Client: The target is a secretion system C-terminal sorting domain-containing protein from Flavobacteriales: MKHFILFISFLIFTLGTASAQSRFDQDKGSISIYPNPTSATFTIKFDNPSKASSVSIYSIIGNEVMSKKLDGSSKMNFNVQGLKKGKYIVRVFNEDGTTETQSLIKN

The starting antibody Fv is: VH: QVQLVQSGAEVKKPGASVKVSCKASGYTSAHDVINWVRQAPGQGLEWMGDILPANGDTQYDKKFQGRVTMTRDTSISTAYMELSRLRSDDTAVYYCARSVRYGDKLSTLLVWGQGTTVTVSS VL: DIQMTQSPSFLSASVGDRVTITCRASQGIDFYLAWYQQKPEKAPKRLIYAARLLASGVPSRFSGSGSGTEFTLTISSLQPEDFATYYCQQYRSYPLTFGQGTKLEIK

Predicted complex (target, then binder):
Amino acid sequence: MKHFILFISFLIFTLGTASAQSRFDQDKGSISIYPNPTSATFTIKFDNPSKASSVSIYSIIGNEVMSKKLDGSSKMNFNVQGLKKGKYIVRVFNEDGTTETQSLIKN
Amino acid sequence: QVQLVQSGAEVKKPGASVKVSCKASGYTSAHDVINWVRQAPGQGLEWMGDILPANGDTQYDKKFQGRVTMTRDTSISTAYMELSRLRSDDTAVYYCARSVRYGDKLSTLLVWGQGTTVTVSS
Amino acid sequence: DIQMTQSPSFLSASVGDRVTITCRASQGIDFYLAWYQQKPEKAPKRLIYAARLLASGVPSRFSGSGSGTEFTLTISSLQPEDFATYYCQQYRSYPLTFGQGTKLEIK
């Protein structure tokens, strides 16, 4: 809780490191997916494509229904025509081992 | 490339303290975390704790709580691990290792220092 | 605390063999598992992250699988440089914990 708030609100607290401007990275906690809801396809847009390594899509009960390795592109398209109507979880895996998630609604 | 360079080997007597340094070279970010992991001779890896250099926040394994202090000097991109009241079973190689943390999202140990041998003997 | 148990602790194999090392978590850790290789007198090196994803620069003969509590590292065709000690490590929650290691030796 407090670490998350600290993480979001502190823009320059690496000043001492940078006597020396600190090399501060912003929180990279979001990806964009569209259209959402979708009937056939959607696109993921990556804020930092060189850090993302793969994407998986899960049903709400946790089954992996789709996966793709990333090629460094800033956008990637998915064909979900074959998925049943419902809610899914889109998860991006980064090379550092962290993940980012978004809900996807299939009509 | 990011590298972690640790201070040299130490020989200590029981009851003393040791302070190991870990200097980061290359780009750092506010999300960087420096972990400390030790390995006794012939044994496995044991996580001791970590520090977020941006604000000095620490997490310690309960086994070391009260004996370990992790600090940093951001002006020289250096993290420190100090272990007090040393015992012979603290003899180990001490590694620093870089990870990242975004809020409560933890990561793997991406880059490792070369290790620092600490020998505690009577 | 989440305990990580590796099996076997010691493994003898020949060049060209297929080798499997398993790792079990005492609680569900989803996919938050990494594998490290350590050679004598060297720091560990990351092989696998997110249970299944190969780290950059790691040969494709290494692969990982599993989720939840059961995980596997596989070397499909053992090479001379693969004789080392292998550790799994969970990064789901603090404290970070390692398996006890698997020492892989020739013959």

Consultant: All structures and binding outcomes here are computed, not measured.

Client: Numbering sequentially along each chain, what does VH A30Y do?

Consultant: It performs about like the start in silico and is not kept. In CDR-H1, alanine rests against target F24, while tyrosine finds no lasting partner, so that contact seems dispensable.

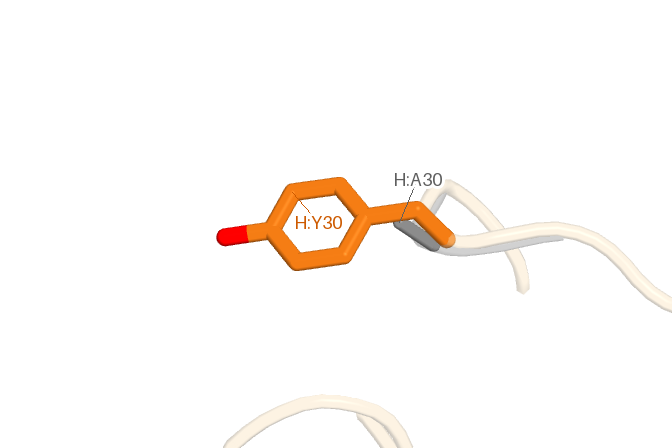
VH A30Y, with the old binder overlaid on the new pose, old side chain gray and new orange; target residues, blue in close-ups, are too distant to appear. Each close-up shows one of several predicted models, with close polar atoms joined by dashes; the description keeps to bonds found in a majority of the models.

Client: And VH S107W?

Consultant: That candidate underperforms in silico. The CDR-H3 serine sits against target D96, and with tryptophan the binder cannot be placed reliably. The large ring probably lacks room.

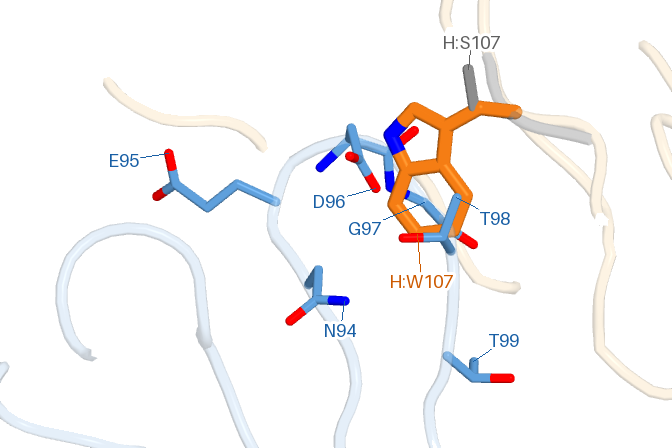
VH S107W, overlaid on the earlier pose beside target N94 through T99.

Client: What about VH L106T + VL L53F?

Consultant: It is far more likely to bind, by the model, and becomes the working design. In CDR-L2, leucine touches target F93, while phenylalanine also reaches target S54, plausibly covering the strands better. The pose shifts, and VL R52 gains a hydrogen bond to target S56. In CDR-H3, leucine grazes target G97 and T98, threonine only T98. This pairing alone cannot apportion the credit.

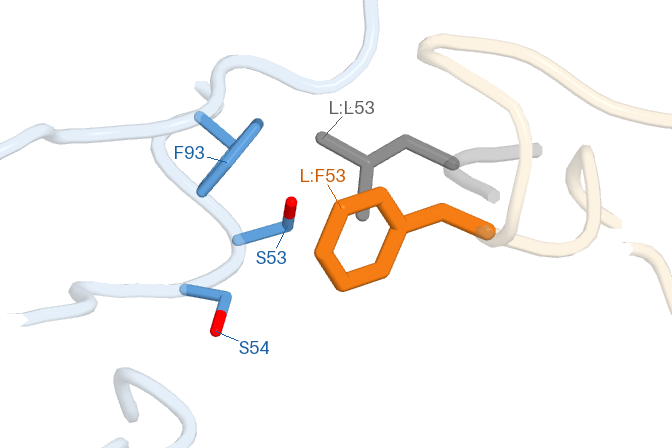
VL L53F with target S53, S54 and F93.

Client: How does VL F31W + VL Y91R fare?

Consultant: It underperforms heavily in silico. VL F31 in CDR-L1 lies against target Y58, R91 and F93, and VL Y91 in CDR-L3 covers target G97 and hydrogen-bonds to its backbone. The candidate has no dependable pose. Extra bulk, a lost backbone bond or the added charge could be responsible.

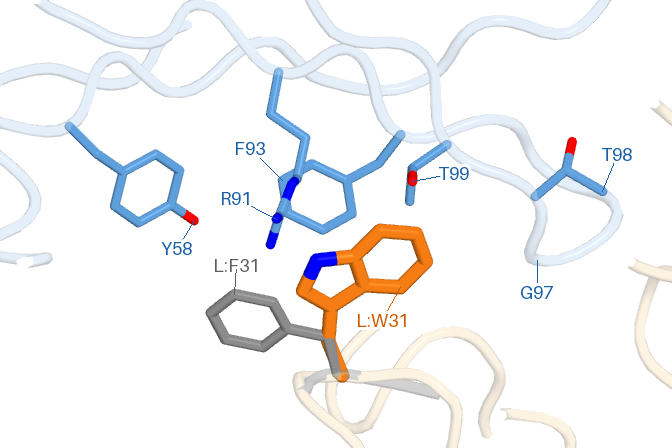
VL F31W, overlaid on the earlier pose near target Y58, R91 and F93.

Client: And VH L110I?

Consultant: It is about as likely to bind, by the model, so leucine stays. Either isomer in CDR-H3 touches target D96. The pose moves and VL F31 meets target T99, without evident benefit.

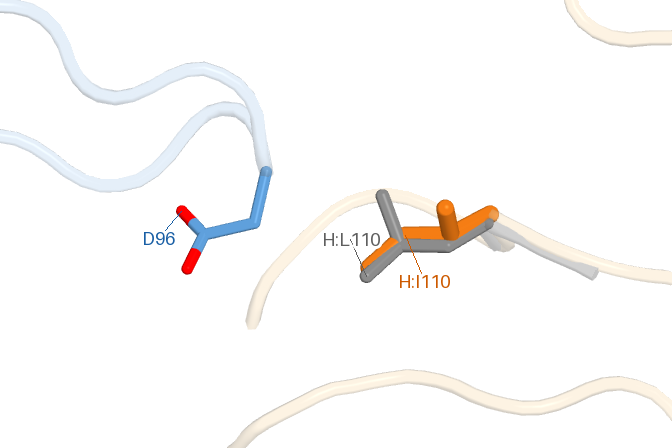
VH L110I beside target D96, with the old binder overlaid on the new pose.

Client: What happens with VH L52F + VL F53M?

Consultant: The pair is less likely to bind, by the model. Methionine keeps the contact with target F93 but loses target S54, while neither CDR-H2 residue steadily engages the target. A flat ring may suit VL 53 better than a flexible chain, though the edits are not separated.

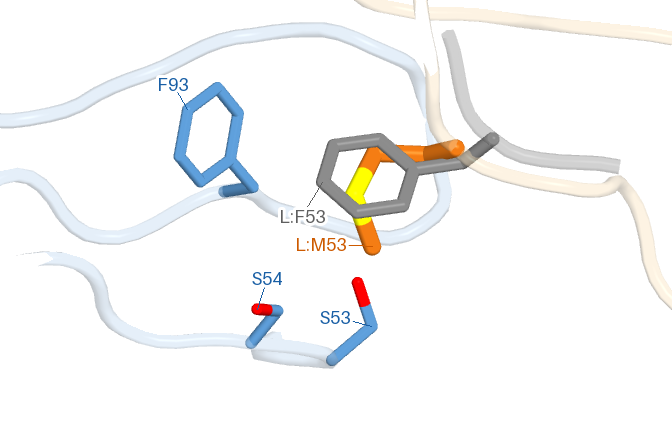
VL F53M with target S53, S54 and F93.

Client: And VL F31V?

Consultant: This outperforms the working design in silico and is carried forward. Phenylalanine presses on target Y58, R91 and F93, whereas valine only brushes target R91, F93 and T99. Neighbouring VL Y32 gains a hydrogen bond to target R91. The smaller side chain may relieve crowding.

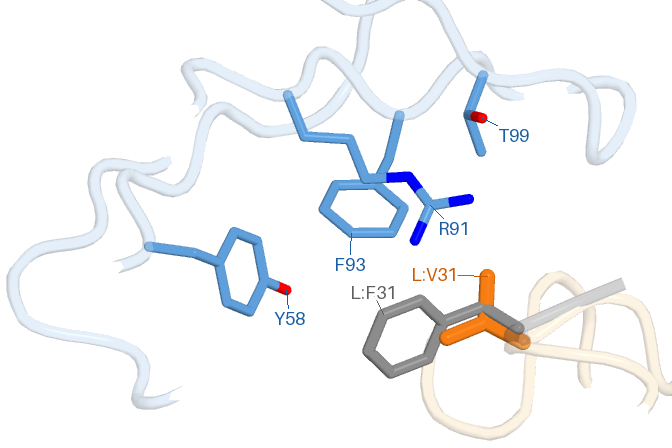
VL F31V with target Y58, R91, F93 and T99.

Client: What of VH A30T + VL D30E?

Consultant: Together they underperform in silico. VH A30 has no stable contact in the working design, and threonine merely skims target D25. In CDR-L1, glutamate preserves aspartate's salt bridge to target R91, but the pose shifts and VL Y32 loses its bond to that arginine. The longer acid may fit less well, though the cause is not isolated.

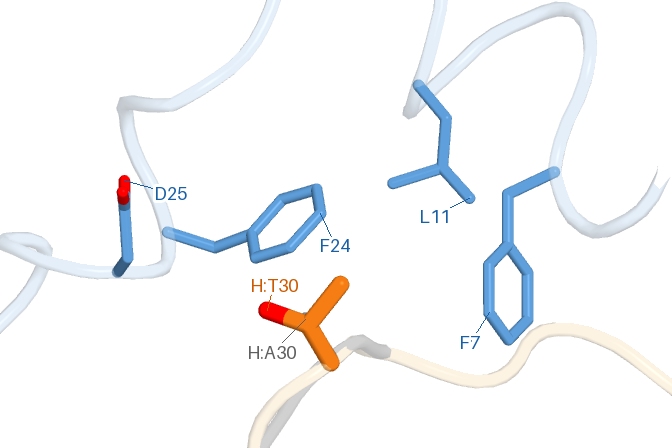
VH A30T near target F24 and D25, with the old binder overlaid on the new pose.

Client: How about VL Y32F?

Consultant: By the model, it is more likely to bind, and it becomes the working design. The CDR-L1 tyrosine hydrogen-bonds to target R91 and T99. Phenylalanine gives up those bonds but still leans on T99 in a shifted pose. Perhaps the hydroxyl's bonds do not repay the cost of removing it from water.

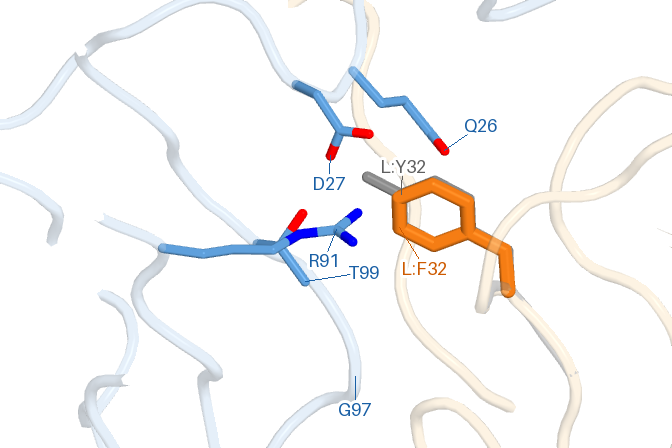
VL Y32F near target R91 and T99, with the old binder overlaid on the new pose.

Client: And VH T106L?

Consultant: Restoring leucine makes little difference in silico, so threonine stays. Both just graze target T98, although the pose moves. This suggests that VL L53F supplies most of the earlier pair's gain.

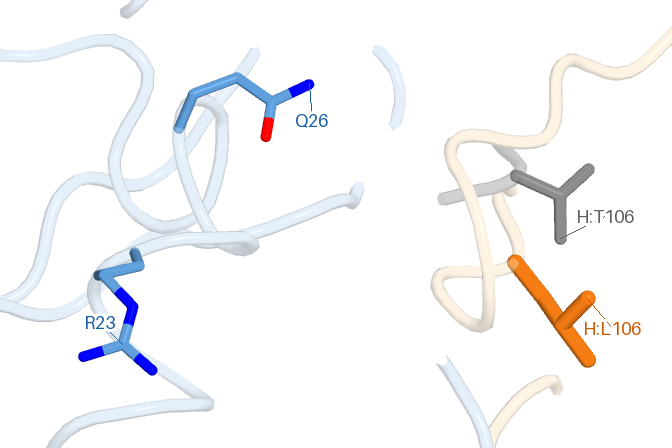
VH T106L with target R23 and Q26.

Client: What does VH L52K do?

Consultant: The candidate ties with the working design in silico and is set aside. Neither leucine nor lysine holds a target contact from this CDR-H2 position.

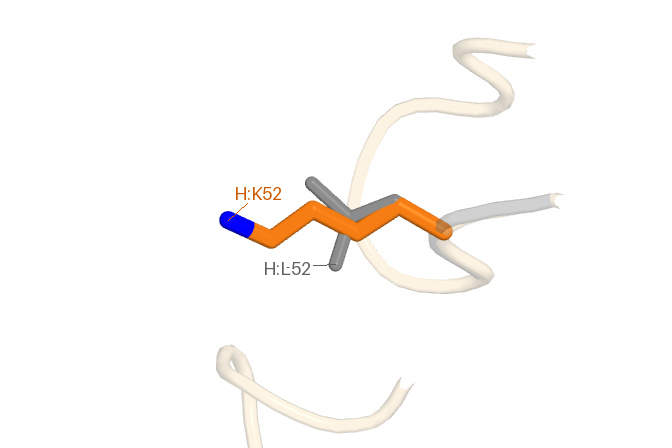
VH L52K, with the old binder overlaid on the new pose and no target residue near enough to draw.

Client: And VH D104S?

Consultant: Binding is about equally likely, by the model, and aspartate stays. This CDR-H3 acid lies against the like-charged target D25. Serine removes that pairing and brushes target R23, while VH K105 gains a salt bridge to target E100. These apparently helpful changes do not explain the flat result.

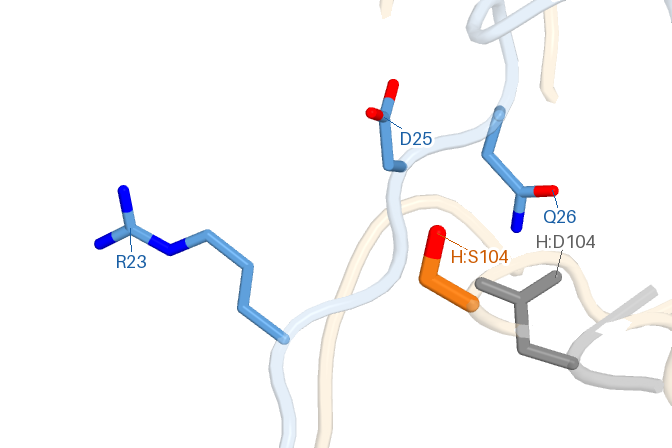
VH D104S with target R23, D25 and Q26.

Client: How does VL R52S fare?

Consultant: It is far less likely to bind, by the model. The CDR-L2 arginine forms a salt bridge with target E64 and a hydrogen bond with target Y58. Serine holds no contact, and the pose shifts. Arginine's reach and positive charge probably anchor this part of the interface.

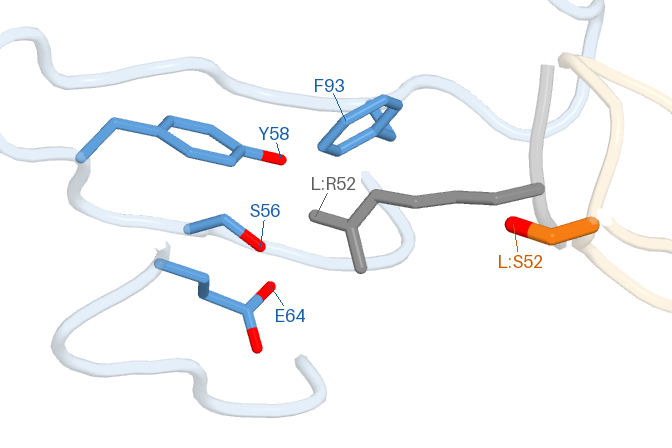
VL R52S with target S56, Y58, E64 and F93.

Client: What about VH R101Q?

Consultant: It comes out roughly level in silico and is not adopted. The CDR-H3 arginine has no steady partner, whereas glutamine meets target F24. In the altered pose, VH D50 forms a salt bridge with target R23, VH Q59 touches that same arginine, and VH Y102 touches target D27. Added contact with this stretch seems to count for little.

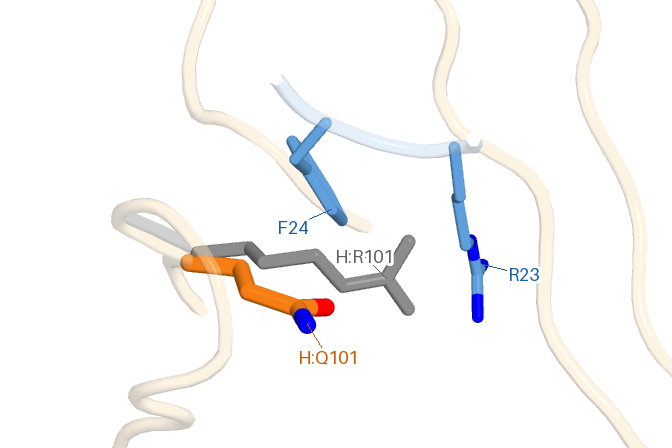
VH R101Q near target R23 and F24, with the old binder overlaid on the new pose.

Client: And VL Y94Q?

Consultant: The model finds it about as likely to bind, so tyrosine remains. The pose shifts, but neither residue at this CDR-L3 position consistently reaches the target.

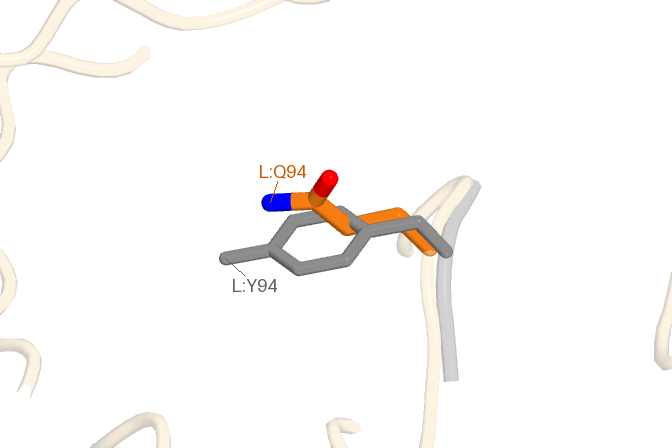
VL Y94Q, with the old binder overlaid on the new pose and no target residue near enough to draw.

Client: What does VH L110I do on the present working design?

Consultant: It is again neutral in silico and is not kept. Isoleucine simply takes over leucine's contact with target D96.

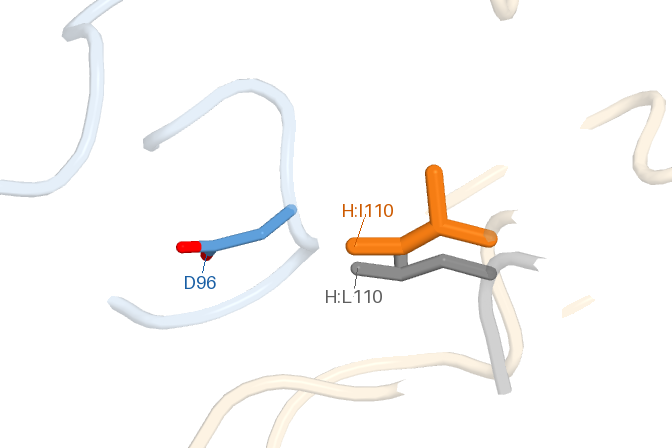
VH L110I with target D96.

Client: And VH D104R?

Consultant: It roughly matches the working design in silico and is left out. Arginine keeps the contact with target D25, removes the like-charge pairing and adds a backbone-to-backbone hydrogen bond there. VH K105 gains contact with target T98 and a salt bridge to target E100, and VL Y91 gains a backbone hydrogen bond to target Q26. With acid, serine and base faring alike, charge at VH 104 appears unimportant.

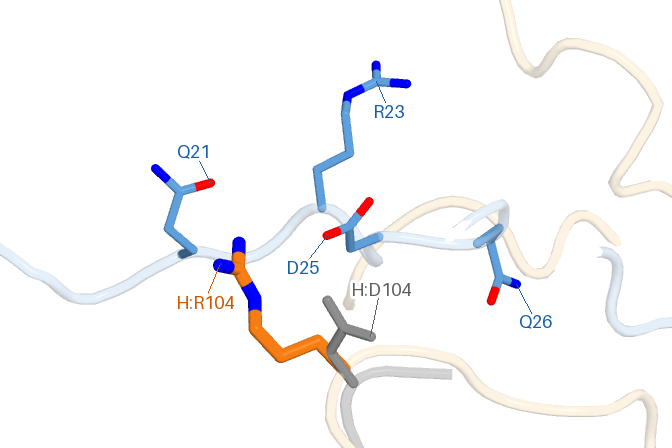
VH D104R with target Q21, R23, D25 and Q26.

Client: Which design is best overall?

Consultant: The one carrying VH L106T + VL F31V + VL Y32F + VL L53F, which far outperforms the start in silico and has a confidently predicted interface: VH: QVQLVQSGAEVKKPGASVKVSCKASGYTSAHDVINWVRQAPGQGLEWMGDILPANGDTQYDKKFQGRVTMTRDTSISTAYMELSRLRSDDTAVYYCARSVRYGDKTSTLLVWGQGTTVTVSS VL: DIQMTQSPSFLSASVGDRVTITCRASQGIDVFLAWYQQKPEKAPKRLIYAARFLASGVPSRFSGSGSGTEFTLTISSLQPEDFATYYCQQYRSYPLTFGQGTKLEIK

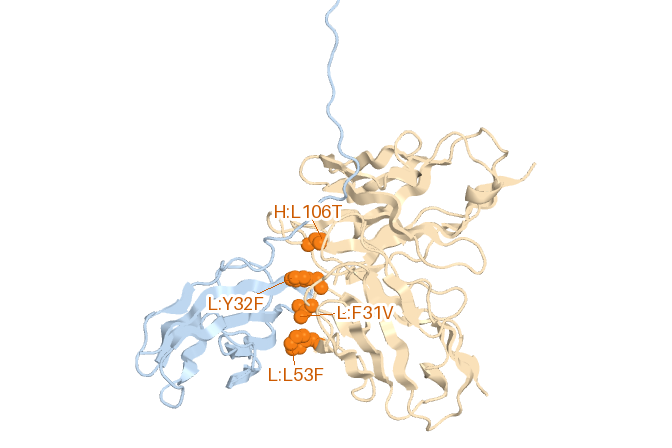
The final complex, target pale blue and binder pale orange, with side chains that differ from the start as orange spheres.

Client: So what does this target want from a binder?

Consultant: The predictions favor a close fit of VL against the target's strands. That means a long positive side chain at VL 52 for target E64 and Y58, an aromatic ring at VL 53 over target S54 and F93, a small hydrophobic residue at VL 31, and phenylalanine rather than tyrosine at VL 32 against target T99. VL D30 pairs with target R91.

The target's E95 to G97 segment is held by VL R46, Y49 and Y91 and by VH V100, S107, T108 and L110, partly through backbone hydrogen bonds, though most of these are not tested individually. VH 110 accepts leucine or isoleucine.

The predictions argue against shortening VL R52 to serine or placing bulky rings at VH 107 and VL 31, and they give little reward for extra contacts along target R23 to D27.